Nanobody mutations against a plant acyl-coenzyme A thioesterase 13

The target is acyl-coenzyme A thioesterase 13 from a flowering plant. Its site is a stretch of beta strands with an adjoining loop, where hydrophobic side chains lie among charged ones.

The target sequence: MDQNEGGKPSMEKAKRSLELTDDESEAVSRLTVPPHRAGSGPSFYEYFALRGIRVDRVEPGLVFCTFKVPPHLSDRSGRLANGAIANLVDEVGGAVVHVEGLPMNVSVDMCISYMSTAKLHDELEITSRVLGQRGGYSGTIVLMRNKVTGEVIAEGRHSLFGRHASKL

The starting nanobody: QVQLVESGGGLVQAGDSLRLSCAASGRTDILFSMGWFRQAPGKERERVASIFVSDGKTDYADSVKGRFTISRDNAKRTLYLQMNTLKPEDTAVYYCAADDELLQSYWGQGTQVTVSS

The two are predicted to dock like this:
Amino acid sequence: MDQNEGGKPSMEKAKRSLELTDDESEAVSRLTVPPHRAGSGPSFYEYFALRGIRVDRVEPGLVFCTFKVPPHLSDRSGRLANGAIANLVDEVGGAVVHVEGLPMNVSVDMCISYMSTAKLHDELEITSRVLGQRGGYSGTIVLMRNKVTGEVIAEGRHSLFGRHASKL
Amino acid sequence: QVQLVESGGGLVQAGDSLRLSCAASGRTDILFSMGWFRQAPGKERERVASIFVSDGKTDYADSVKGRFTISRDNAKRTLYLQMNTLKPEDTAVYYCAADDELLQSYWGQGTQVTVSS
Repeated sequence: MDQNEGGKPSMEKAKRSLELTDDESEAVSRLTVPPHRAGSGPSFYEYFALRGIRVDRVEPGLVFCTFKVPPHLSDRSGRLANGAIANLVDEVGGAVVHVEGLPMNVSVDMCISYMSTAKLHDELEITSRVLGQRGGYSGTIVLMRNKVTGEVIAEGRHSLFGRHASKL
Repeated sequence: QVQLVESGGGLVQAGDSLRLSCAASGRTDILFSMGWFRQAPGKERERVASIFVSDGKTDYADSVKGRFTISRDNAKRTLYLQMNTLKPEDTAVYYCAADDELLQSYWGQGTQVTVSS
């Protein structure tokens, strides 16, 4: 009889999408996250996001990594989460700017094209390259692909800015 | 623009050797890495071997380690795959691939290798 009730775009749909169950929330609360002092190195967030990465090569303007997809970055479908991909683009793009000694106080823009998926235990190649630098701005590209098949998973463009950059 | 053309495929018997070639043309001076992939019928494409242009460091799939050797002749701009002790499971279309310094990828059309028992 009531055909108007089933699809209300409502609070309940949003809650089902975003809120944790009590058990899930408790599982997160049991994690020990030590306090972090700004500037003292990577925080728990970086540890969590980067677990499984290996830096294999550094060349002028280029960082080449491998990354084995871990269970804690898989989404509900068992695929590497799009947010985890975005964080890897952010971190590996930042790394190439860092190793070049270019300014990198903040991210300015990040654009990511998702072209395929990765599954738990897939080994990925993640390569970043400086595309250009002007004043305090650095532009990078990050390519993520399946090491075994060569299939492109995602490509990111990432620009960064720092106030104390060399003028070139 | 980089163009890659494979050659050297064919029909051989188990235990034989075969050498594949990949001629690269165009802006080959900006290549960062090159490699060979293969795809057997009904299977996903898989990496066979790769080589970094700057220092010649290589990487091999476990299934071919010790039997296959990737190499590059910079003067001729040619990538090679020496395949020794071939097995029927090596039967596939073999693709040459390259990445340039701007992370653009280039693929050849492939060459068939068939290993009969």

Numbering runs sequentially along each chain, without an antibody scheme. All complexes here are modelled, and all binding outcomes are predictions rather than measurements.

On the target, the strands present Leu62, Phe64, Thr127, Ile141 and Leu143, along with Arg57, Glu59, Glu125, Arg129 and Arg145. The nanobody meets them with its CDR loops, while its framework holds the target loop from Lys147 to Gly150. Each mutant is compared with the parent, meaning the best design so far.

Does the D59W mutant bind more tightly or more loosely than the parent? More tightly, the prediction says. In CDR2, Asp59 forms a salt bridge with the target's Lys147, and tryptophan packs against that lysine instead. Covering its hydrocarbon stem may be worth more than pairing with its charge. The binder's Glu101 stops packing on target Arg129, but D59W is carried forward.

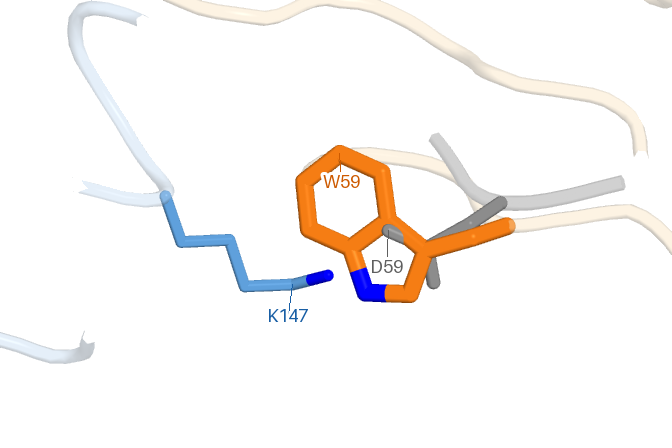
D59W beside target Lys147, with the old side chain gray, the new one orange and target residues blue. The close-ups each come from a single predicted structure, whose polar contacts are dashed; the text follows the consensus of the predictions, so the two can differ.

Would F52W tighten or loosen the grip? Tighten it, in the model. Both rings at this CDR2 position lie against the target's Arg57 and Phe64, and the larger indole probably covers them better. Although the binder's Phe32 loses touch with Phe64, F52W joins the parent.

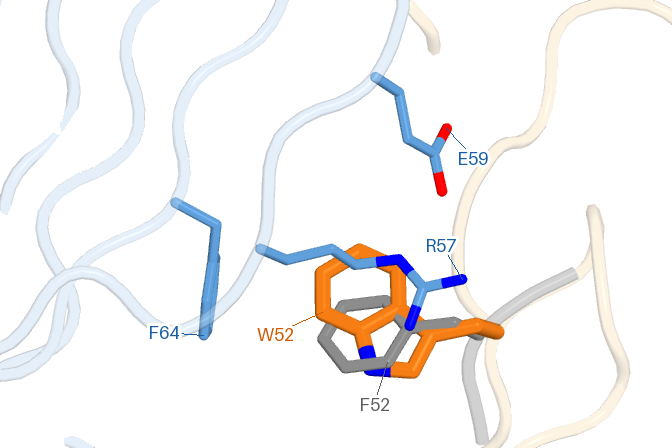
F52W with target Arg57, Glu59 and Phe64.

Is binding lost with E101Y? No, it is predicted to be preserved. In CDR3, tyrosine keeps Glu101's backbone hydrogen bond to target Arg129. It gives up the packing on that arginine seen in the current parent, but reaches the target's Leu62 and hydrogen-bonds to its Glu59. The exchange seems even, and the parent stays.

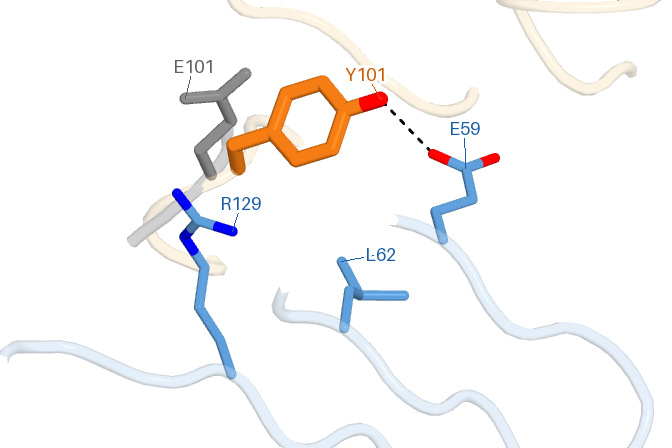
E101Y with target Glu59, Leu62 and Arg129.

Is the effect of L103F on affinity positive, negative or null? Negative, as computed. Leu103 of CDR3 rests on the target's Thr127, Arg129, Ile141 and Leu143. Phenylalanine keeps these and adds Leu62, Ser128 and Val142. Touching more need not mean fitting better, and the rigid ring may crowd a surface that suits leucine.

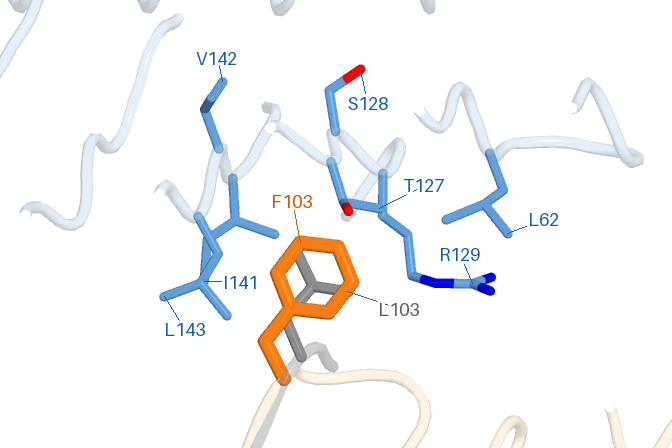
L103F with target Leu62, Thr127, Ser128, Arg129, Ile141, Val142 and Leu143.

How tightly does the F32W mutant bind beside the parent? It is predicted to bind more loosely. Phe32 of CDR1 leans on target Leu62, and tryptophan extends to Phe64 and Thr127 as well. These contacts do not explain the decline, though the extra bulk may be hard to accommodate.

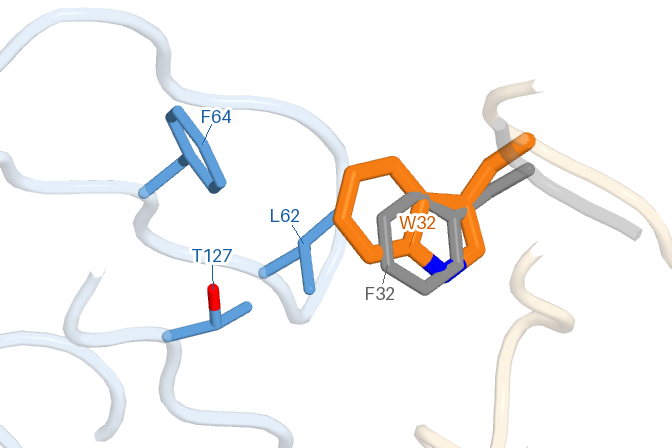
F32W with target Leu62, Phe64 and Thr127.

Would L102M tighten the hold or loosen it? Likely neither, by the prediction. Leu102 of CDR3 only grazes the target's Leu131 and Ile141, whereas flexible methionine settles onto Leu131. That peripheral contact appears to add little, so leucine remains.

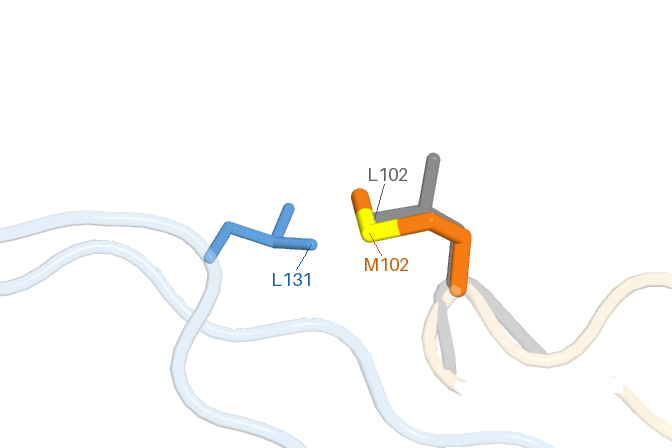
L102M with target Leu131.

Does E101P cost any binding? Yes, predicted binding declines steeply. Proline is modelled with the same packing and backbone hydrogen bond to target Arg129 as glutamate. Elsewhere, the binder's Leu103 leaves Arg129, and its Ser54 loses a hydrogen bond to target Arg57. Since uncharged tyrosine is tolerated here, proline's constrained backbone is a likelier cause than the missing charge.

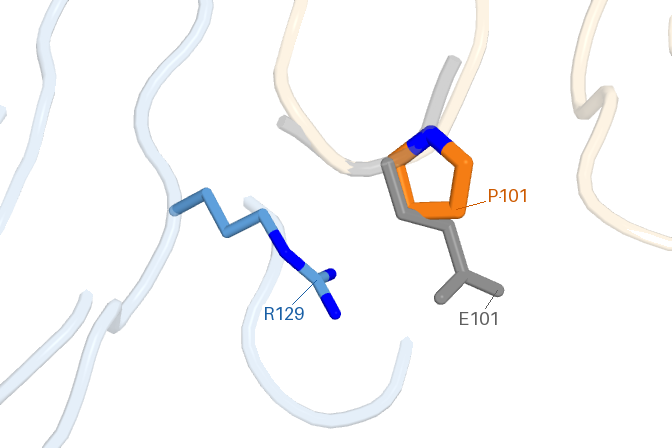
E101P with target Arg129.

Is the effect of S33R positive, negative or null? Positive, in the modelled complex. Ser33 of CDR1 has no lasting contact with the target. Arginine reaches across to pack on the target's Phe64 and form a salt bridge with its Glu125. These gains apparently outweigh the like charge of target Arg145 nearby, and S33R enters the parent.

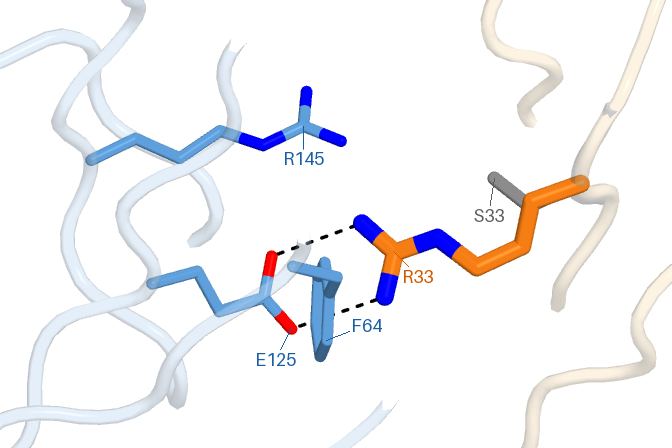
S33R with target Phe64, Glu125 and Arg145.

Does the R33T mutant bind more tightly or more loosely than this parent? Far more loosely, according to the prediction. Threonine is short and neutral, and it keeps no steady hold on the target. Losing both the Glu125 salt bridge and the Phe64 packing is the probable reason.

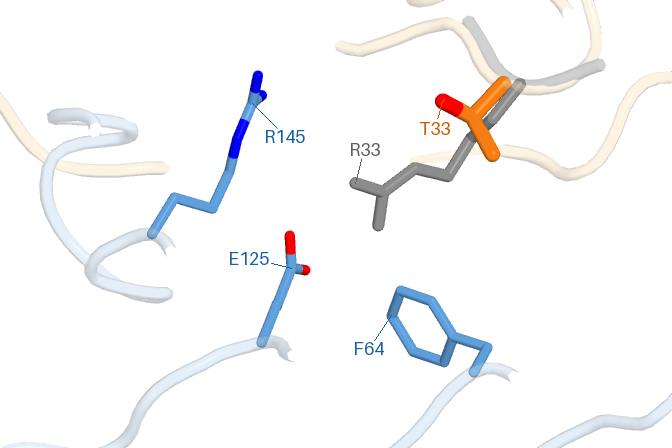
R33T with target Phe64, Glu125 and Arg145.

Would F32I tighten or loosen the grip? Neither is expected. Isoleucine only brushes target Leu62, where phenylalanine packs, and the binder's Glu101 slips off target Arg129. The ring's contact therefore seems dispensable, though the parent keeps Phe32.

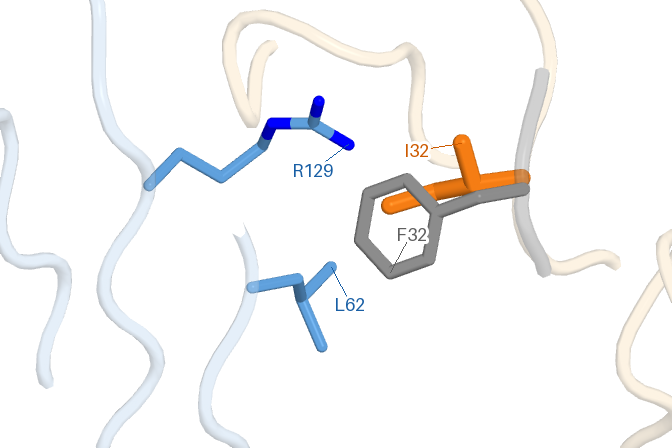
F32I with target Leu62 and Arg129.

Is binding lost with R33N? Yes, it declines in the model. Asparagine gives up the target's Phe64 and Glu125 and just skims its Arg145, while the binder's Ser54 loses its bond to target Arg57. Polarity alone seems a poor substitute for arginine's length and charge.

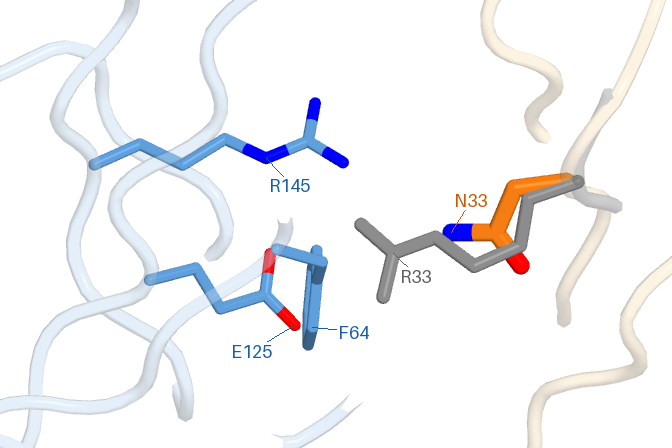
R33N with target Phe64, Glu125 and Arg145.

Is the effect of S105T on affinity positive, negative or null? The predicted effect is null. At this CDR3 position, both hydroxyls hydrogen-bond to target Arg145. The added methyl group appears to make no difference, so serine stays.

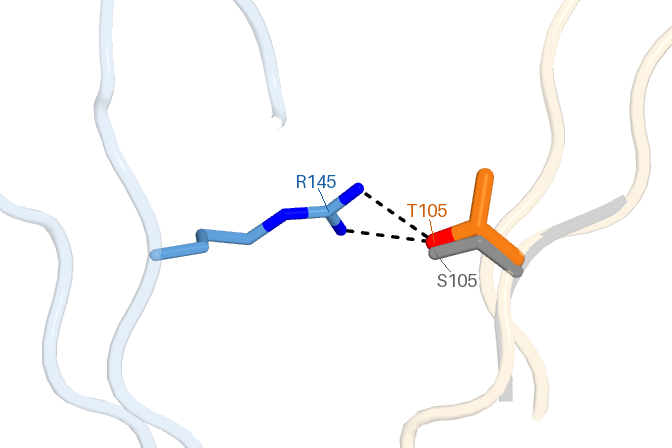
S105T with target Arg145.

Does the W52Y mutant hold on more tightly or more loosely? More loosely, as computed. Tyrosine still packs on the target's Arg57 and Phe64, but other contacts shift. The binder's Phe32 moves from Leu62 to Phe64, its Arg33 leaves Phe64, and its Trp59 leaves target Lys147. With phenylalanine also weaker here in the models, the larger indole may help seat the surrounding residues.

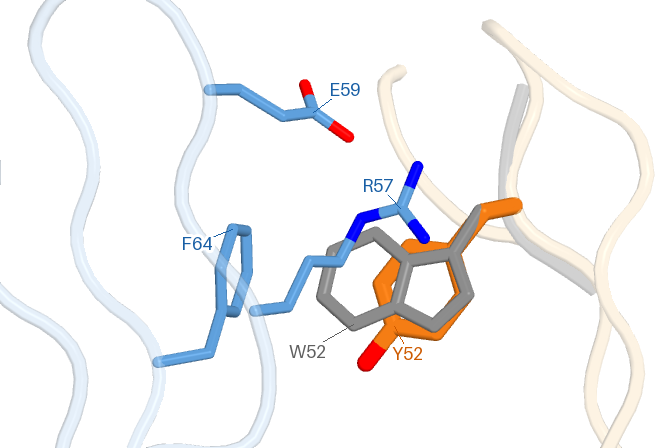
W52Y with target Arg57, Glu59 and Phe64.

Would R33H tighten the grip or loosen it? It is predicted to loosen it. Histidine makes only glancing contact with target Glu125 and no longer packs on Phe64. Shorter than arginine and mostly uncharged, it presumably cannot supply the salt bridge.

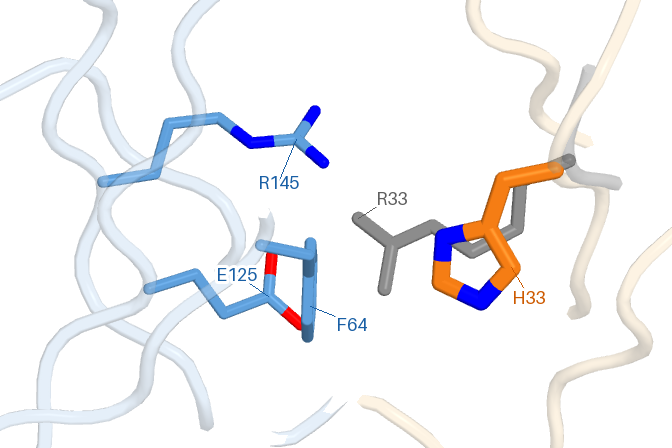
R33H with target Phe64, Glu125 and Arg145.

Is any binding lost with D55H? Yes, the model shows a large decline. Asp55 of CDR2 forms a salt bridge with target Arg57. Histidine still hydrogen-bonds to that arginine and packs against it, while the binder's Glu101 stops packing on target Arg129. Unlike the pairing with Lys147, this one appears to depend on the negative charge.

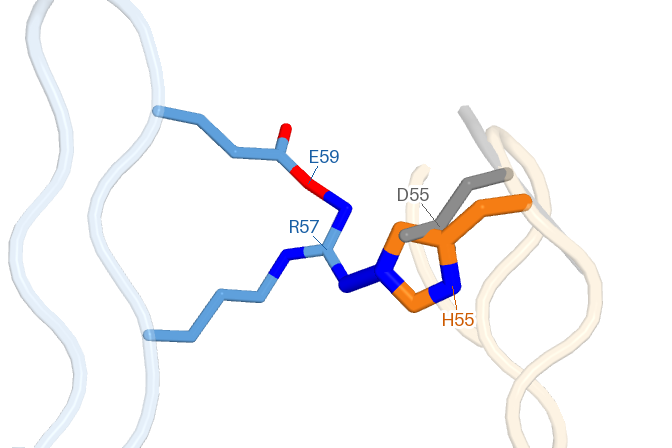
D55H with target Arg57 and Glu59.

Is the effect of F32Y positive, negative or null? Null, in the prediction. Tyrosine comes off target Leu62 and lightly touches Thr127. As with isoleucine, weakening the Leu62 contact seems to cost little, and the parent is unchanged.

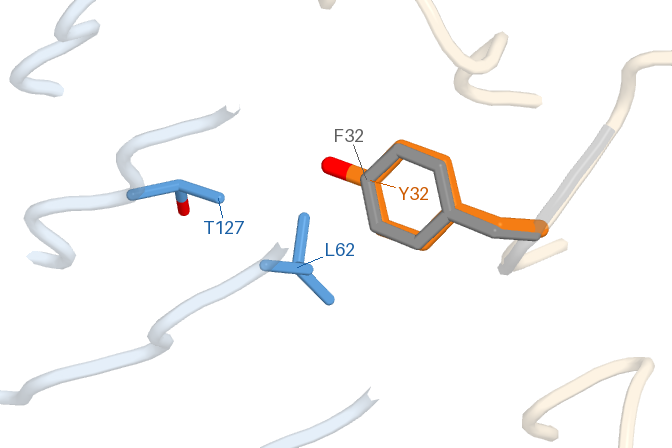
F32Y with target Leu62 and Thr127.

The best design overall carries S33R/F52W/D59W. It is predicted to bind far better than the starting nanobody, and its interface is modelled with confidence.

Its sequence: QVQLVESGGGLVQAGDSLRLSCAASGRTDILFRMGWFRQAPGKERERVASIWVSDGKTWYADSVKGRFTISRDNAKRTLYLQMNTLKPEDTAVYYCAADDELLQSYWGQGTQVTVSS

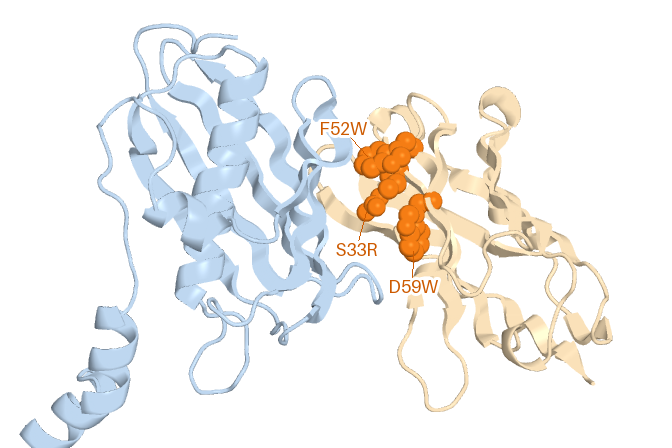
The whole final complex, with the target pale blue, the binder pale orange and the side chains that differ from the start as orange spheres.

What, then, does this target want from a binder? The predictions favor tryptophan at binder position 52, over the target's Arg57 and Phe64, and at 59, against its Lys147. They favor arginine at 33, long enough to lie on Phe64 and pair with Glu125, and aspartate at 55, opposite Arg57. Leucine at 103 suits the patch formed by the target's Thr127, Ile141 and Leu143. Serine or threonine serves at 105 beside target Arg145, which also pairs with the binder's Asp99. That pairing and the framework's hold on the target loop persist, but go untested.

Binder positions 32, 101 and 102 accept some substitutions without predicted gain. The models argue against tryptophan at 32, phenylalanine at 103, proline at 101, histidine at 55, smaller rings at 52, and shorter, neutral side chains at 33.